Side-chain substitutions in a minibinder against a TIGR03792 family protein

The target, a TIGR03792 family protein from Cyanobacteriota: MVIEWLTFEMAPEHRERFIQADTEIWTAALSQYSGFVSKEIWIDPARENQVTAVIRWSTREAWKSIPGDALEPVAQRFNQALEFDYEMVESREFQVRRFPTTT

The starting minibinder, 83 residues long: MEWRYAFGIEYAVARRGDRFLLAARLAEERAPRLLPWRGRENLDDVFREVRRRFFGGDNDPYKWQAVENLRRMVERLARELAR

Backbone model:
């Protein structure tokens, strides 16, 4: 399992609209792929201009094999849905070394 | 030529006759990459190179999103220069 960690910045008043559009467009599109496991949106309470997306992929291969031809139109639709500027300020990848123990 | 910053990239757009020029670099780089275009097809080639050079050619959904947003900013600047 691989974790994709992304931090975006925008004006604080646009943050909720960004989260809504991300859910309706990106999460909806990615959930169709068998490699997509889950996605969470995290808010740092000390940084009102930031949104962090945390995506869990089953394997790196499944994540990186999604065709660019499929992704480009989704990216265009997402950017057309937003009427404000934003920036991706951090992109990280983690490999899950140990999973939580369930009881 | 006015330098801007987005997505870890310093960039500027200039007009050169009937062509446009994108100058772009990572903040730690000394010299920018110079990418000219004239029409929409040439701009597609420019952003294919931007994706390869600055985003690793990665098929990550959110890197595609970043490239498309940067393209929107560059197109806006080019329209302003064409007036």
């Amino acid at each position: 399992m691989v974790i994709e960690w992304l931090t975006f910045e925008m004006a604080p008043e646009h943050r909720e609209r960004f989260i809504q559009a991300d859910t309706e467009i990106w999460t909806a599109a990615l959930s169709q792929y068998s490699g997509f496991v889950s996605k969470e949106i995290w808010i740092d309470p000390a940084r009102e201009n930031q949104v962090t997306a945390v995506i869990r992929w089953s394997t790196r291969e499944a994540w990186k094999s999604i065709p660019g031809d499929a992704l480009e139109p989704v990216a265009q639709r997402f950017n057309q849905a937003l009427e404000f500027d934003y920036e991706m300020v951090e992109s990280r990848e983690f490999q899950v070394r140990r999973f939580p123990t369930t009881t | 030529m006015e330098w801007r910053y987005a997505f870890g990239i310093e960039y500027a757009v200039a007009r050169r006759g009937d062509r446009f020029l994108l100058a772009a670099r990572l903040a730690e780089e000394r010299a920018p990459r110079l990418l000219p275009w004239r029409g929409r097809e040439n701009l597609d080639d420019v952003f294919r190179e931007v994706r390869r050079r600055f985003f690793g050619g990665d098929n990550d959904p959110y890197k595609w999103q970043a490239v498309e947003n940067l393209r929107r900013m560059v197109e806006r600047l080019a329209r302003e220069l064409a007036r």

The binder's second helix lies across a hydrophobic patch that includes target Leu6, Phe8, Trp26, Leu30, Ile55 and Leu71. This helix and a binder loop also meet the target's partly acidic stretch from Asp85 to Met88. All structures here are predicted, and every verdict on binding is computed from them rather than measured. Each trial alters the incumbent, the best design so far.

1. What happens with glutamate in place of Asn59, a loop residue that grazes target Lys64, Ile66, Gly68 and Leu71? The variant comes out behind in the prediction, with no reliable bound arrangement. A longer, charged side chain may fit this edge poorly.

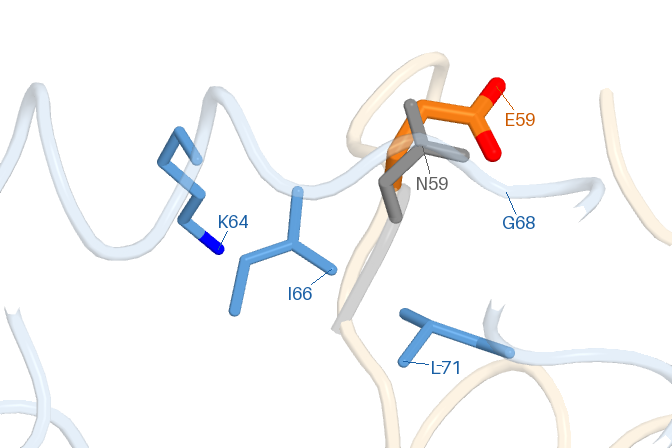
Glutamate (orange) in place of Asn59 (gray), with target Lys64, Ile66, Gly68 and Leu71 (blue). Each close-up shows one of several predicted models, with close polar atoms joined by dashes; the text counts only contacts that most of the models share.

2. Does arginine in place of Phe7 matter, given that this loop residue rests on target Glu87 and Met88 and bonds to Glu87 through its backbone? Predicted binding is about the same, and the incumbent stays. Arginine retains only the Met88 contact, which suggests that the phenyl ring is dispensable.

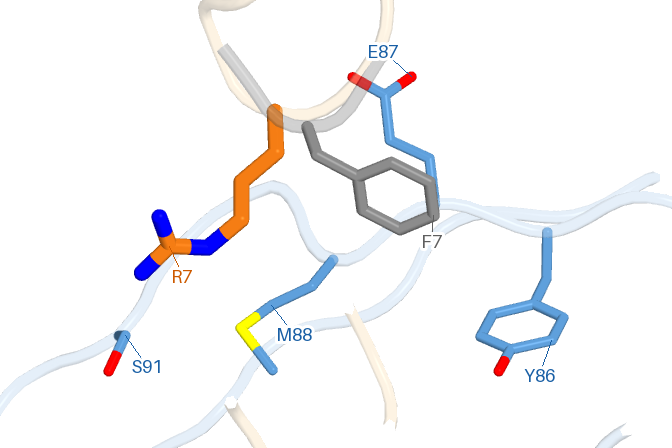
Arginine in place of Phe7, with target Tyr86, Glu87 and Met88.

3. How does leucine in place of Tyr62 fare? The tyrosine nestles among target Leu6, Phe8, Trp26 and Ile55 and hydrogen-bonds to Asp22 and Lys39. Leucine is predicted to impair binding. Its placement is uncertain, but it probably lacks both the reach and the polar tip this pocket favors.

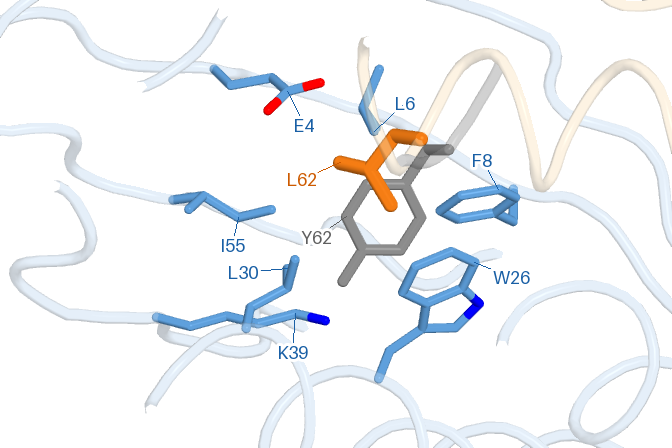
Leucine in place of Tyr62, with target Leu6, Phe8, Trp26 and Lys39.

4. What about alanine in place of Arg76, which forms a salt bridge from the second helix to target Asp85? The prediction puts this variant behind and leaves its docking unsettled. Losing the charge pair is the likely cost.

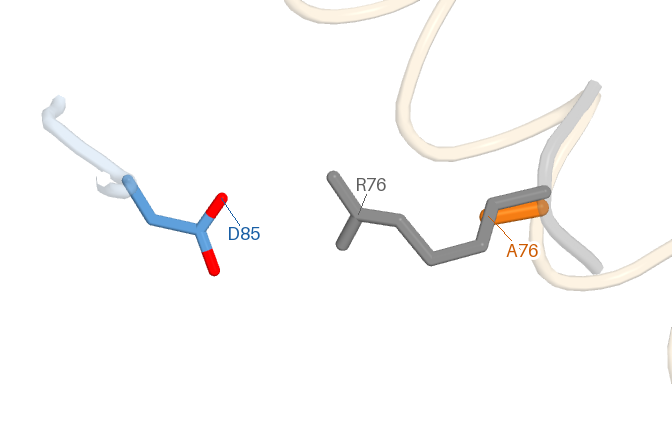
Alanine in place of Arg76, with target Asp85.

5. What does leucine in place of Trp64 do, where the indole lies against target Gly68, Leu71 and Glu72? It is predicted to impair binding severely. No dependable complex emerges, but leucine is probably too small to cover the helix surface left open by the target's glycine.

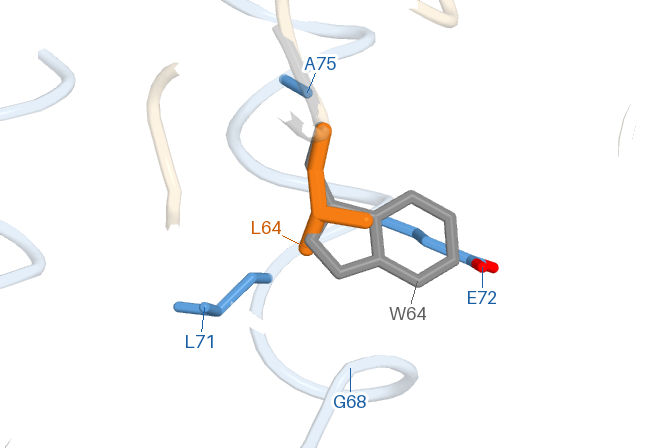
Leucine in place of Trp64, with target Gly68, Leu71 and Glu72.

6. Does leucine in place of Val67, a helix residue without a consistent target contact, make a difference? It comes out behind in the prediction, with the binder's position in doubt. The contacts do not explain why.

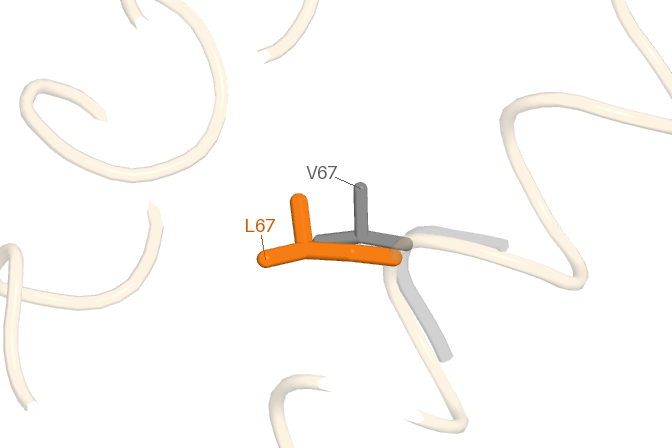
Leucine in place of Val67, with no target residue near enough to draw.

7. What follows from serine in place of Gln65? The glutamine touches target Phe78, hydrogen-bonds to Trp26 and Tyr86, and bonds through its backbone to Asn79. Serine is predicted to improve binding and joins the incumbent. It keeps the Trp26 and Asn79 bonds and the Phe78 contact, while the Tyr86 bond now involves backbone. Binder Asn59 also gains a bond to the backbone of target Lys64. A smaller polar residue may let the helix settle closer.

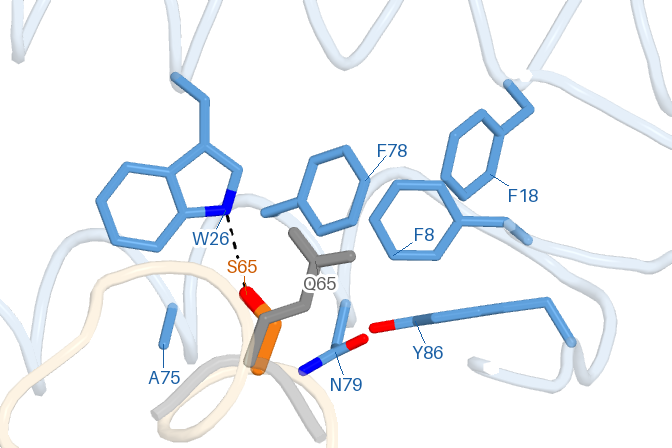
Serine in place of Gln65, with target Trp26, Phe78, Asn79 and Tyr86.

8. How do aspartate in place of Asn59 and tyrosine in place of Arg72 fare together? Asn59 bonds to the target backbone at Lys64 and Ile66; Arg72 does so at Asn79, Leu82 and Phe84 and pairs with target Asp85. The variant comes out far behind in the prediction, without a trustworthy docking. Lost hydrogen-bond donors could be responsible, though neither substitution is tested alone.

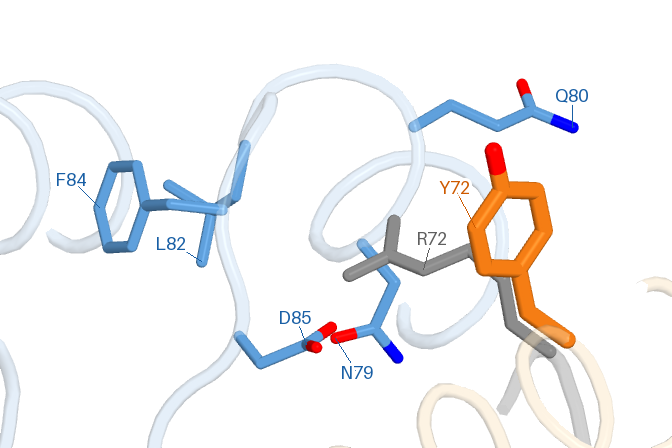
Tyrosine in place of Arg72, overlaid on the incumbent's pose, with target Asn79, Leu82, Phe84 and Asp85.

9. What of leucine in place of Tyr5, which brushes target Glu87, plus arginine in place of Ala66, which brushes target Tyr86 and Met88? Together they are predicted to impair binding greatly, and the bound geometry is unresolved. Arginine might crowd the interface, or leucine might unsettle the binder's first strand.

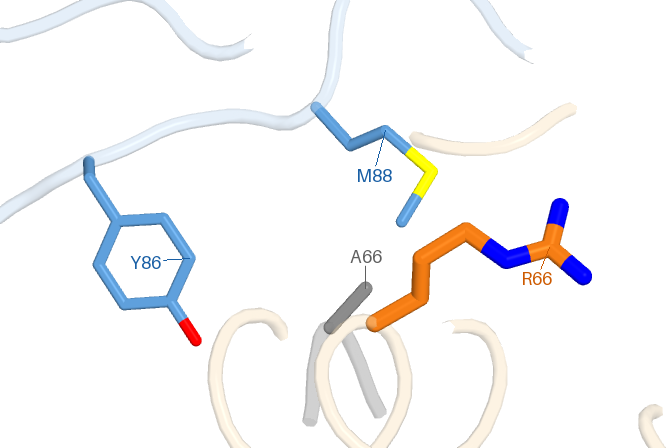
Arginine in place of Ala66, with target Tyr86 and Met88.

10. How does histidine in place of Phe7 compare, with the phenyl ring now lying along target Tyr86, Glu87 and Met88? Histidine comes out ahead in the prediction and is kept. It adds hydrogen bonds to the target backbone at Tyr86 and Met88, so a compact polar ring may suit this edge better than phenylalanine or the flexible arginine. Elsewhere, binder Asn69 gains a bond to target Asp85, while binder Arg72 loses its links to target Leu82, Phe84 and Asp85.

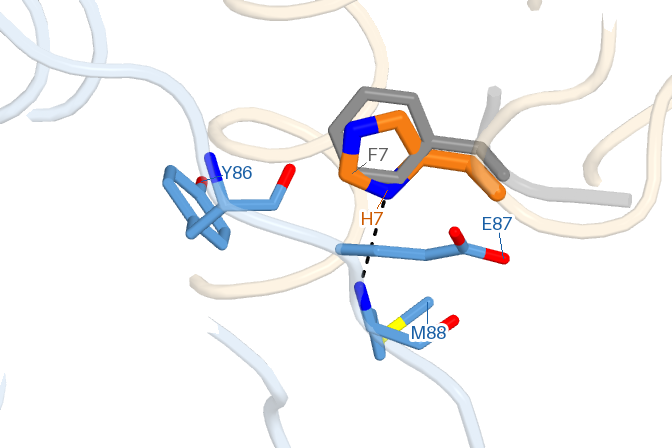
Histidine in place of Phe7, with target Tyr86, Glu87 and Met88.

11. What is the effect of arginine in place of Met73, which leans on target Asp85 from the second helix? It is predicted to improve binding and carries forward. Arginine preserves that contact, adding a salt bridge to Asp85 and a bond to the backbone of target Tyr86. Its charge probably complements the acidic stretch as neutral methionine cannot.

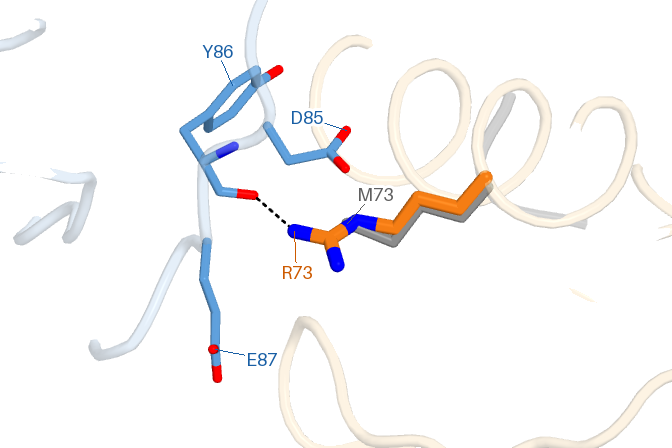
Arginine in place of Met73, with target Asp85, Tyr86 and Glu87.

12. What happens with leucine in place of both Pro61 and Trp64? The proline sits against target Trp26, Leu30 and Leu71, and the tryptophan covers target Gly68, Leu71 and Glu72. In the prediction, the pair falls far behind. Binder Leu61 keeps the proline's partners and adds target Trp57, but binder Leu64 reaches only Leu71. That reduced coverage agrees with trial 5, though the proline's share remains unknown.

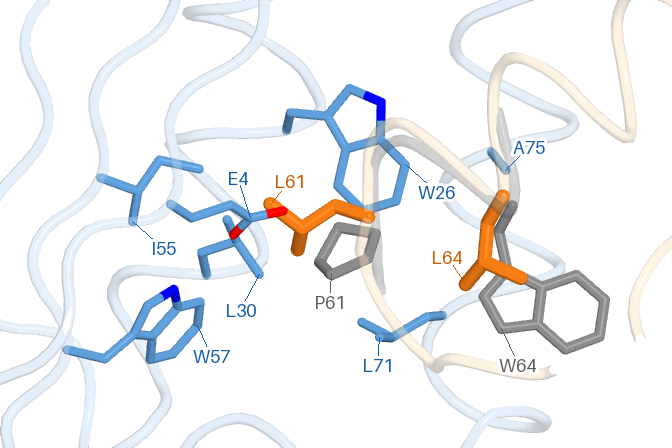
Leucine in place of both Pro61 and Trp64, with target Trp26, Leu30, Trp57 and Leu71.

13. Does leucine in place of Ala6, a strand residue just within reach of target Glu87, change anything? It is predicted to impair binding sharply. Leucine rests against Glu87, but the bonds from binder His7 to the target Tyr86 backbone and from binder Asn69 to target Asp85 disappear. The added bulk may shift these residues out of position.

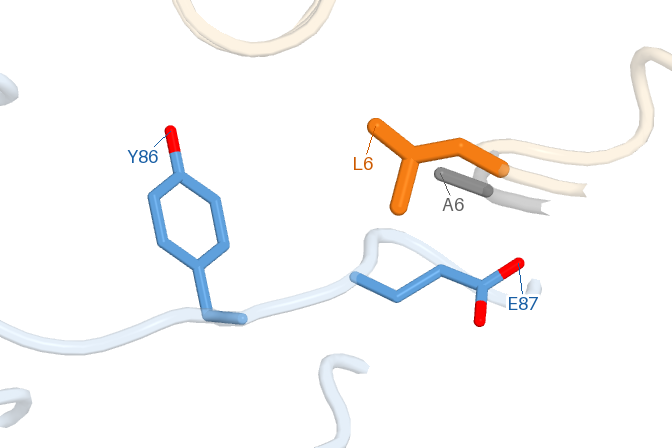
Leucine in place of Ala6, with target Tyr86 and Glu87.

14. What about arginine in place of Pro61, beside target Trp26, Leu30 and Leu71? This variant comes out far behind in the prediction. Arginine loses Leu71, and the bond from binder Asp60 to target Trp63 is among those broken. A long, charged side chain seems ill suited to a greasy patch, and proline may also help shape the start of the helix.

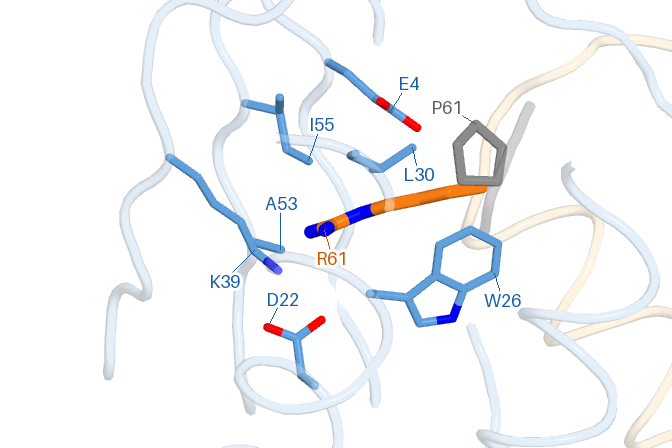
Arginine in place of Pro61, with target Trp26, Leu30 and Ile55.

15. How does aspartate in place of Tyr62 fare in the hydrophobic pocket where tyrosine bonds to target Asp22 and Lys39? It is predicted to impair binding. Aspartate forms a salt bridge with Lys39, but loses target Trp26 and Ile55 and sits near the acidic Glu4 and Asp22. Repulsion and lost packing probably outweigh the new bridge.

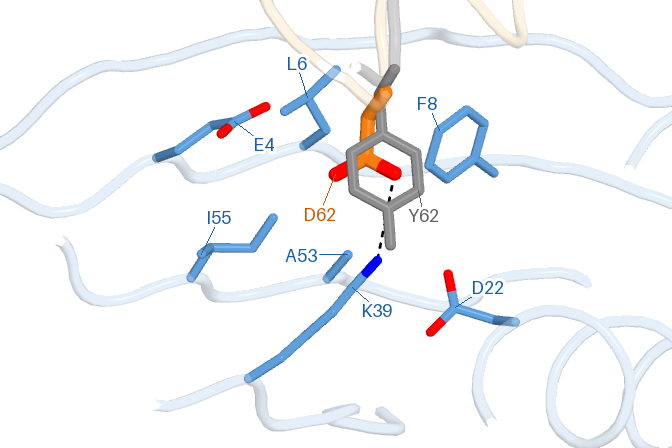
Aspartate in place of Tyr62, with target Glu4, Asp22 and Lys39.

16. What comes of phenylalanine in place of Tyr62, in that same pocket, with alanine in place of Arg76, the partner of target Asp85? The prediction places the combination far behind. Phenylalanine preserves the hydrophobic contacts but cannot bond to target Asp22 or Lys39, and alanine gives up the salt bridge. Both losses may count; since the alanine alone falls behind in trial 4, the hydroxyl's contribution is unclear.

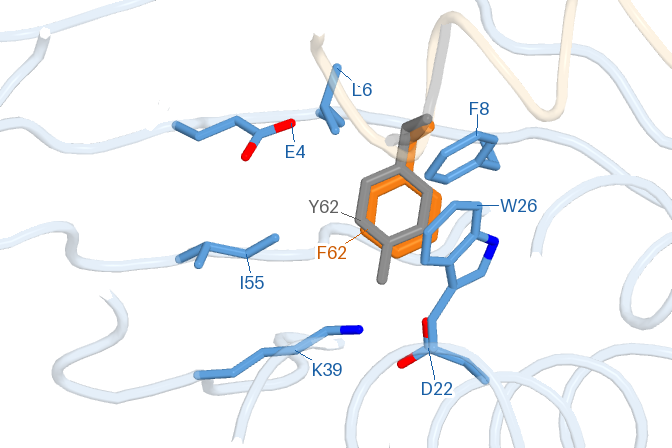
Phenylalanine in place of Tyr62, with target Phe8, Asp22, Trp26 and Lys39.

17. How do aspartate in place of Glu68 and histidine in place of Asn69 compare with the incumbent? Glu68 touches target Gln76 and Asn79, while Asn69 bonds to target Asp85 and touches Tyr86. The pair comes out ahead in the prediction, and both are kept. Aspartate hydrogen-bonds to Asn79; histidine retains the Asp85 bond and adds one to the Tyr86 backbone. Binder Arg73 also gains a salt bridge to target Glu87. The richer polar network is a plausible cause, though neither substitution can be credited separately.

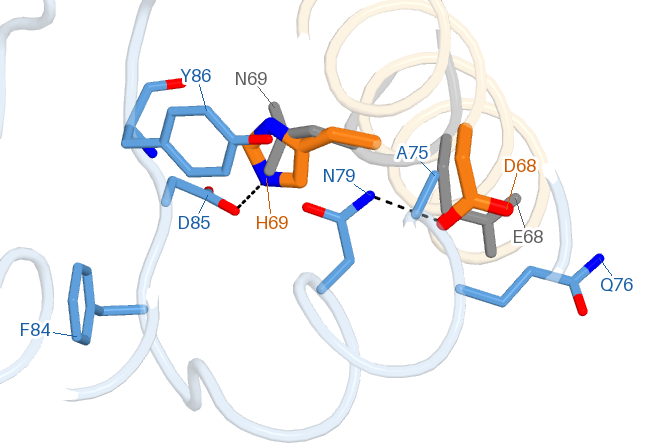
Aspartate in place of Glu68 and histidine in place of Asn69, with target Gln76, Asn79, Asp85 and Tyr86.

The best design overall carries His7, Ser65, Asp68, His69 and Arg73. It comes out far ahead of the start in the prediction, with a confidently modelled interface.

Its sequence: MEWRYAHGIEYAVARRGDRFLLAARLAEERAPRLLPWRGRENLDDVFREVRRRFFGGDNDPYKWSAVDHLRRRVERLARELAR

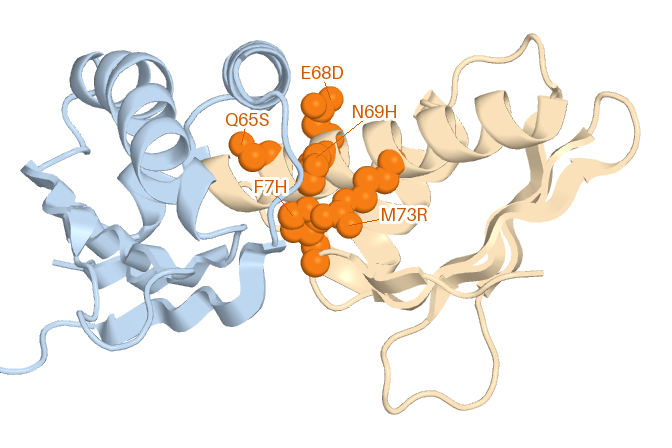
The final complex, with the target pale blue, the binder pale orange and the substituted side chains as orange spheres.

What does this target want from a binder? On its hydrophobic patch, the predictions favor a compact proline at binder position 61, a tyrosine at 62 that both packs and hydrogen-bonds, and a broad tryptophan at 64, with a small, polar serine at 65. Along target Asp85 to Met88, they favor arginines at binder positions 73 and 76 and a histidine at 7 that bonds to the target backbone. Binder Asp68 and His69 are favored as a pair.

The predictions argue against shrinking binder residues 62 or 64, putting arginine at 61 or glutamate at 59, and removing the charge at 76. They also disfavor the larger leucine at 6 and 67, even though the original residues there have little or no contact with the target.